The target is profilin from Octopus.

Target sequence: MENPLMILQEILMKTQHVQQAAIVDARSNMVKASSIGFTLDYEALANFQFAFKNPMLIRERGLEYNKMLYTVVRAEPDVVYAKLDKRGIVLVKTNTFIVVATYIEGMYPSVCVEAVERLADYLKFKNK

Starting minibinder sequence: GLEQAEKAYADFLNRFIKLKKKLRRMKEEGSDPKLIKFTAIETDYVKDLTENRNDYVIFLKNQ

Structure prediction before any mutation:
């Protein structure tokens, strides 16, 4: 990925319906780019990896993020959508990256979801 | 833009229709109740996304 911060800004943040976002190396959990003020600690990244590895479990248990338990509404080895009231988390894993995005009250969740899926499809098309 | 919003609406709608058909087939075939329940949850969520996207299209048209 030649410019991960520019891609994150142009595809995700420019929509104005993504609260926070990051592009993470899928193997190392190294954050390649993130929106201003978005901190993904070790526990958050470990929970995301666990969710991708255990979609059947997460469907029942939920996804813990930032000490809150989100209800999982889609879970596959490379896709996890979860929500809590008006908040949501969208996770998509490609061969080399994890795309993380959140939305909150006042944002259109469908815009956030579509933007993340579009970014992930672009990365997958580039065999990334 | 409005054109992208309308295309995304059509995509969400198609996903919703496919999920409804899948859920109906699962019930007819007697699939695992846990899988039926989760497919219903996903179907409801995609329905909400479809309605949400329609609202966004309307918002863009009224700007």

All structures and binding effects here are computed, so read them as predictions rather than measurements.

The starting design is the initial template, the best design so far against which a variant is judged. The first change is F38->D in binder helix 2, where the phenyl ring lies against target R59, V72, V73 and R74. Predicted affinity falls. The aspartate reaches only R59, probably because a short, charged side chain cannot cover the valines as the ring does.

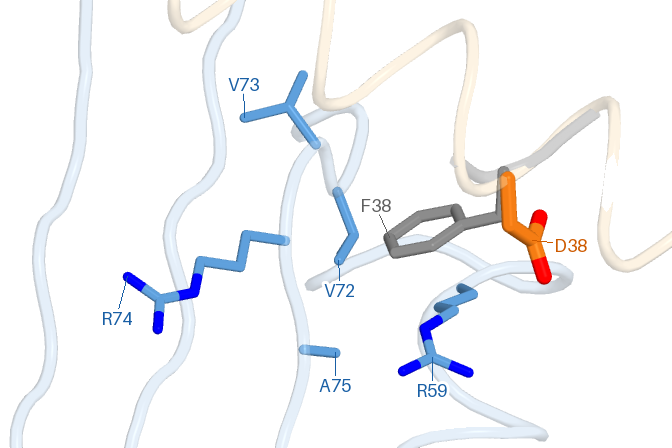
F38->D beside target R59, V72, V73, R74 and A75, with the old side chain gray, the new one orange and target residues blue. Each close-up shows one of several predicted models, with close polar atoms joined by dashes; only those that persist from model to model count as bonds in the text.

N52->I replaces a helix 2 amide that rests on target Y108 and S110 and hydrogen bonds to both the backbone and side chain of S110. The change is predicted to impair binding severely. The binder can no longer be placed reliably, so the cause is an inference: a branched hydrocarbon cannot supply those hydrogen bonds.

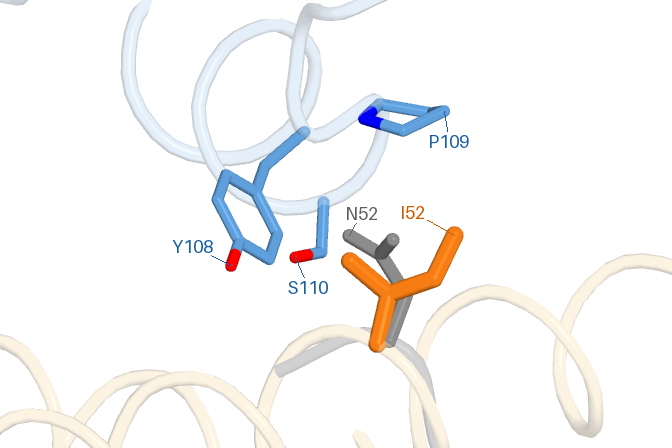
N52->I laid onto the template's pose, near target Y108, P109 and S110.

Binder Y45, also in helix 2, sits against target V73, Y81 and K83 and hydrogen bonds to Y103. With Y45->V, the variant ranks far lower. No trustworthy binding geometry emerges, and valine is likely too short to fill the space the ring occupies.

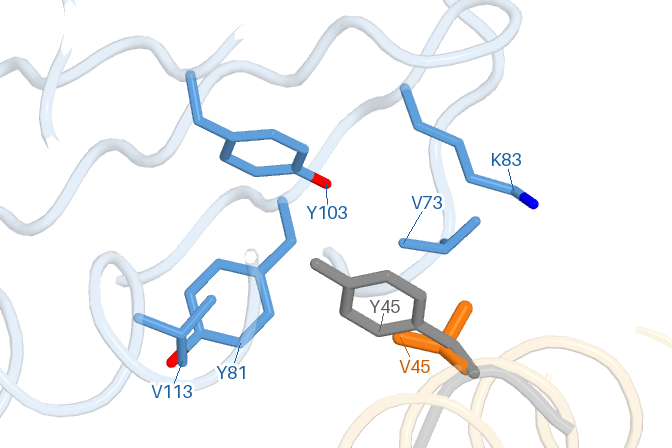
Y45->V superimposed on the template's pose, among target V73, Y81, K83, Y103 and V113.

K34->Q alters a helix 2 lysine that forms a salt bridge with target E60. It is predicted to be neutral, and the template stays. Glutamine only grazes E60, which suggests that the salt bridge contributes little.

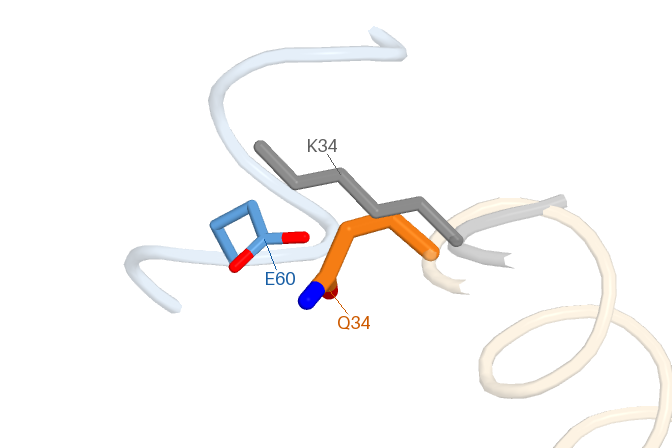
K34->Q next to target E60.

The next variant pairs Y45->V with F59->L, replacing the ring that meets target V73, Y81, K83 and Y103 along with a helix 2 phenylalanine that just brushes target Y108. Predicted affinity falls sharply, and the binder's placement is uncertain. Y45->V does the same alone, so little can be learned about position 59.

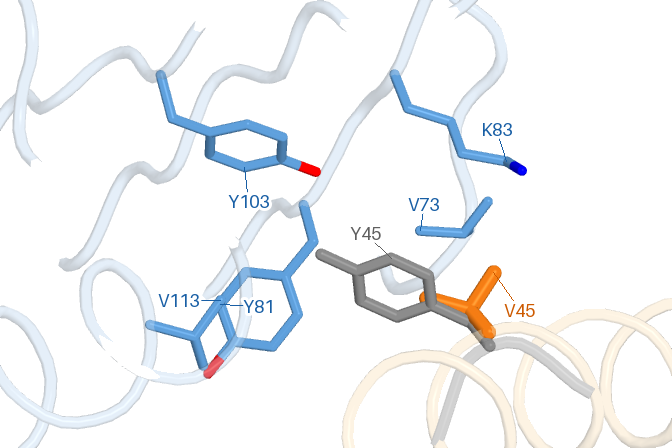
Y45->V from the paired variant, laid onto the template's pose near target V73, Y81, K83 and Y103.

Y45->Q puts a flexible amide in place of that same ring against target V73, Y81 and K83. This variant greatly underperforms in silico and yields no dependable complex. Glutamine can hydrogen bond, but it presumably lacks the broad nonpolar face this site favors.

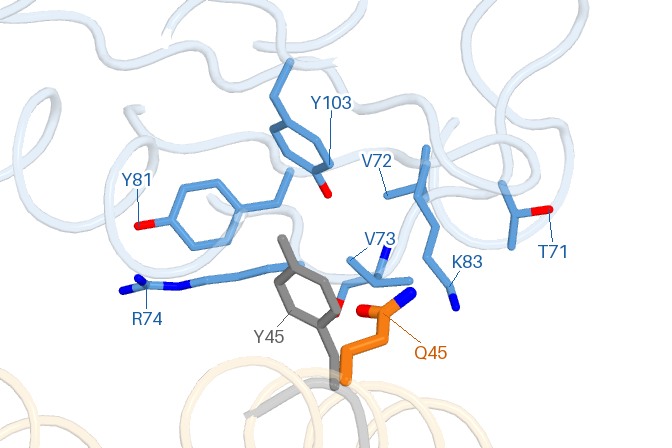
Y45->Q overlaid on the template's pose, with target residues including V73, Y81, K83 and Y103.

K34->S shortens the side chain that pairs with target E60. Predicted affinity is essentially unchanged, and the template keeps its lysine. Serine makes no lasting contact with the target, again implying a dispensable salt bridge, perhaps because water competes well for these charges.

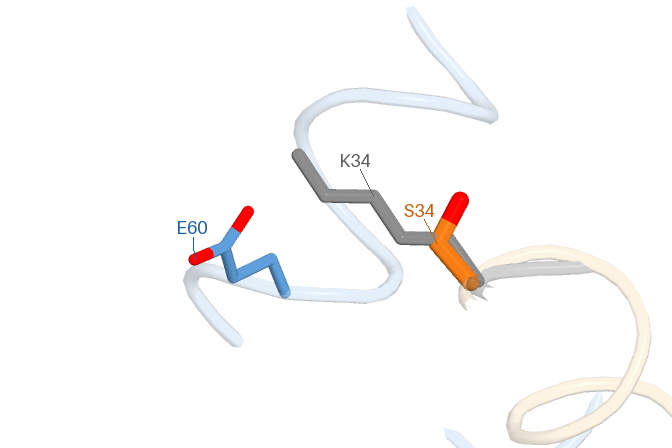
K34->S alongside target E60.

Y45->F removes the hydroxyl that bonds to target Y103 from the ring lying on V73, Y81 and K83. The change is predicted to improve binding, and this variant becomes the template. Phenylalanine keeps the ring contacts without the hydrogen bond. A plausible reading is that the bond does not repay the cost of stripping water from the hydroxyl.

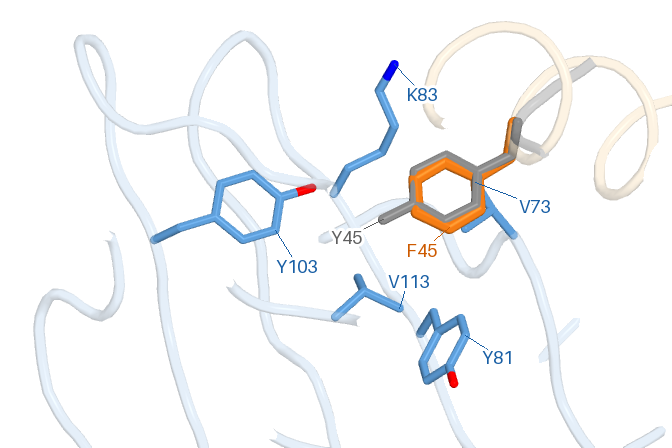
Y45->F among target V73, Y81, K83, Y103 and V113.

One helical turn along, L49->Q replaces a leucine nestled against target P109, S110 and V113. It is predicted to be strongly deleterious. The model gives no reliable docking, likely because a polar amide suits the hydrocarbon surfaces of proline and valine poorly.

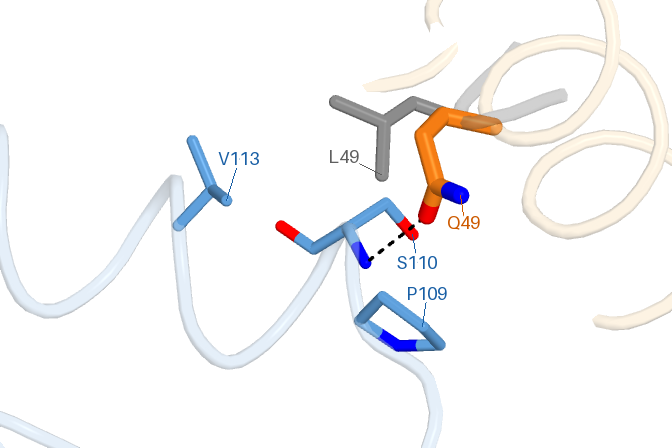
L49->Q near target P109, S110 and V113.

E42->A and N52->H come together. Binder E42, in helix 2, leans on target R74 and forms a salt bridge with it, close to the like charge of E76, while binder N52 hydrogen bonds to target S110. The pair ranks far lower than the template. Alanine only skims target V73, histidine touches target P109 without bonding to S110, and binder K34 gains contact with target E60. Losing either the salt bridge or the hydrogen bonds could be responsible, and this variant cannot separate them.

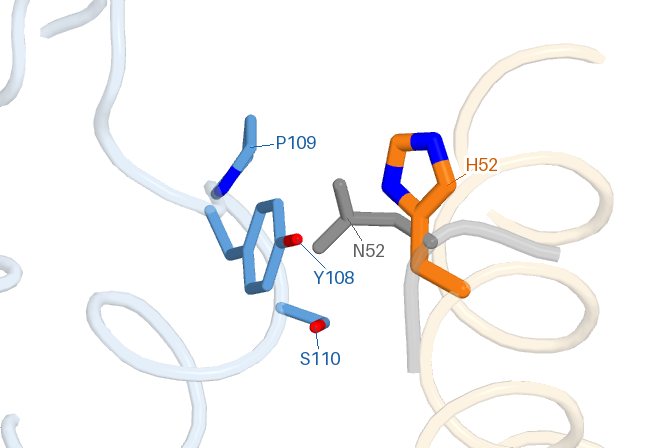
N52->H beside target Y108, P109 and S110.

Another variant combines E42->F, at the partner of target R74, with Y56->F, at a helix 2 ring resting on target Y108 and V111. Predicted affinity falls steeply. The binder adopts a different pose, in which neither phenylalanine holds a steady contact. Trading a charge partner for a bulky ring may dislodge it, though the missing tyrosine hydroxyl could also matter.

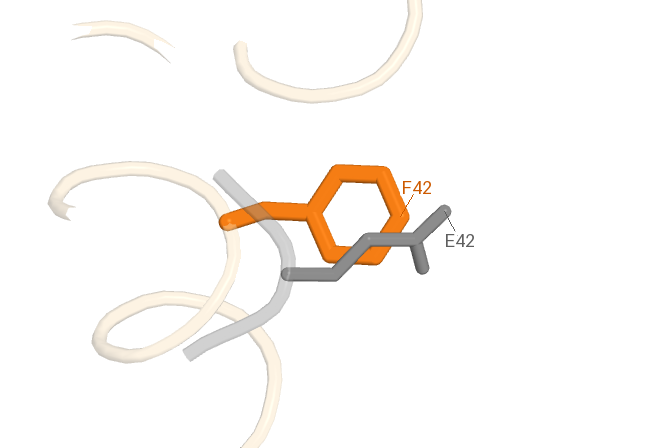
E42->F with the old binder laid onto the new pose, and no target residue near enough to draw.

Q4->R changes a helix 1 residue that, in this template, only lightly touches target E114 and R118. It comes with N52->D, at the hydrogen bond partner of target S110. The variant outperforms the template in silico, and both changes carry forward. Arginine forms a salt bridge with E114, although it lies near the positive R118. Aspartate preserves the S110 bonds and the contact with target Y108, and also reaches P109. Either change may supply the gain, since arginine adds a charge pair and a carboxylate is a strong hydrogen bond acceptor.

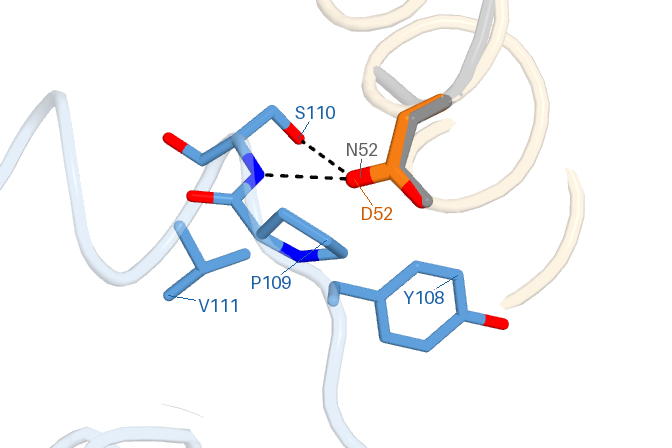
N52->D with target Y108, P109, S110 and V111.

K34->Y and L49->D together replace the lysine paired with target E60 and the leucine on target P109, S110 and V113. They are predicted to impair binding greatly, leaving no credible placement of the binder. Given the earlier single changes at these positions, a charge on the leucine's nonpolar patch is the likelier cause, although it is not tested alone.

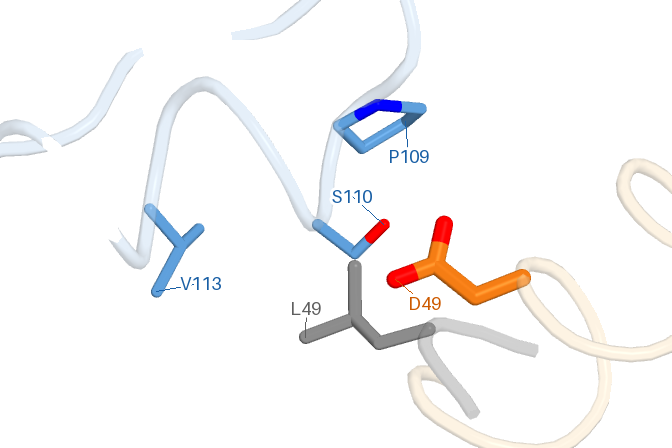
L49->D near target P109, S110 and V113.

F38->Y and F45->Y each add a hydroxyl, one to the ring on target R59, V72, V73 and R74, the other to the ring on target V73, Y81 and K83. The variant ranks about level with the template, which keeps both phenylalanines. Binder Y38 now meets target M56 and R59 and leaves V72 through R74, binder Y45 recovers its bond to target Y103, and binder L35 gains contact with M56. Since F45 outranked Y45 earlier, the changes may offset each other, but the contacts do not settle this.

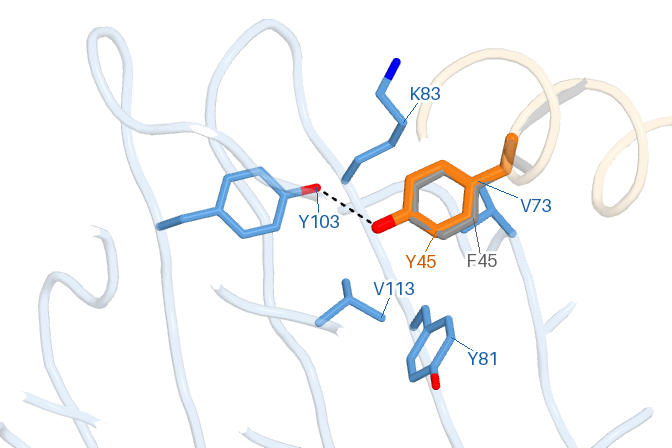
F45->Y among target V73, Y81, K83, Y103 and V113.

R53->A trims a helix 2 arginine that lies against target S110 and hydrogen bonds to it through the binder backbone. Predicted affinity rises, making this the new template. The backbone bond survives, while binder R4 and A8 settle against target E114 and binder Y56 gains contact with target H17. Removing the long side chain may let the helices sit closer to the target.

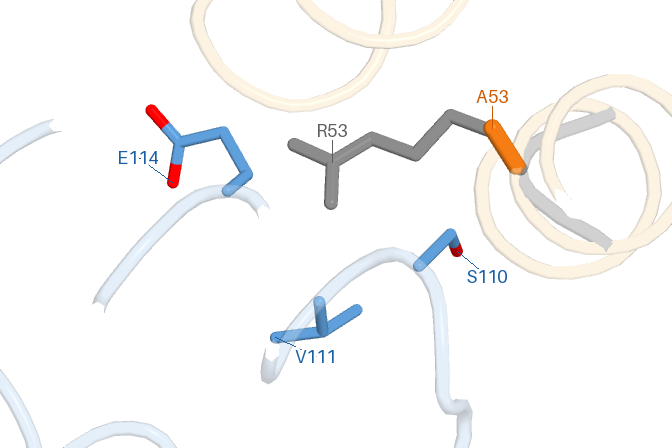
R53->A beside target S110, V111 and E114.

R4->E and Y56->E introduce acids where arginine lies against target E114 and R118 and tyrosine covers target H17, Y108 and V111. The combination is predicted to be highly deleterious. Binder E4 has no stable contact, and E56 keeps Y108 and V111 but loses H17. Binder D55 picks up Y108, but A8 leaves E114 and D52 loses its hydrogen bonds to target S110. Repulsion from E114 and loss of the ring could each shift the binder enough to break those bonds.

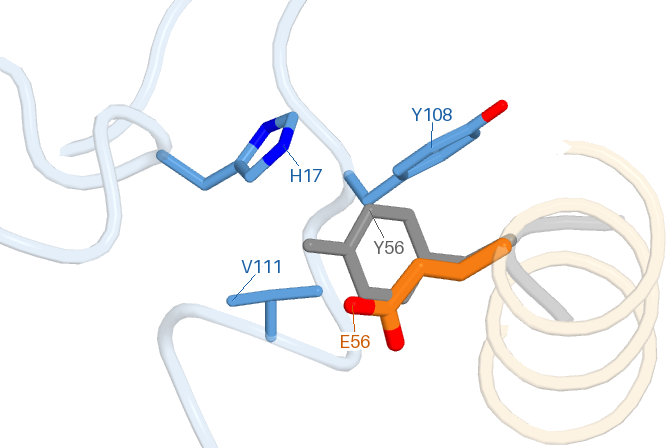
Y56->E near target H17, Y108 and V111.

The best design overall carries Q4->R, Y45->F, N52->D and R53->A. It ranks far higher than the start, and its interface is predicted with confidence.

Final sequence: GLERAEKAYADFLNRFIKLKKKLRRMKEEGSDPKLIKFTAIETDFVKDLTEDANDYVIFLKNQ

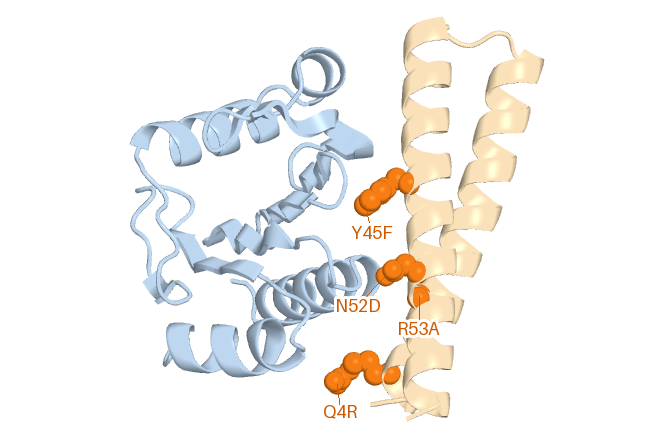
The final complex, with the target pale blue, the binder pale orange and side chains that differ from the start as orange spheres.

The predictions favor a binder whose helix 2 lays nonpolar side chains along the target. Position 38 suits an aromatic ring by target R59 and V72 through R74, position 45 a phenylalanine against target V73, Y81 and K83, and position 49 a leucine on target P109 and V113. Next to these, position 52 needs a short hydrogen bond acceptor for target S110, either aspartate or asparagine, and position 53 does better with alanine than arginine.

Binder E42 opposite target R74, Y56 on target Y108 and V111, and R4 near target E114 are worth keeping, though the evidence for each comes only from paired changes. Position 34 tolerates losing its charge. The predictions argue against aspartate at 38, valine or glutamine at 45, polar side chains at 49, and changes that cost position 52 its hydrogen bonds to target S110.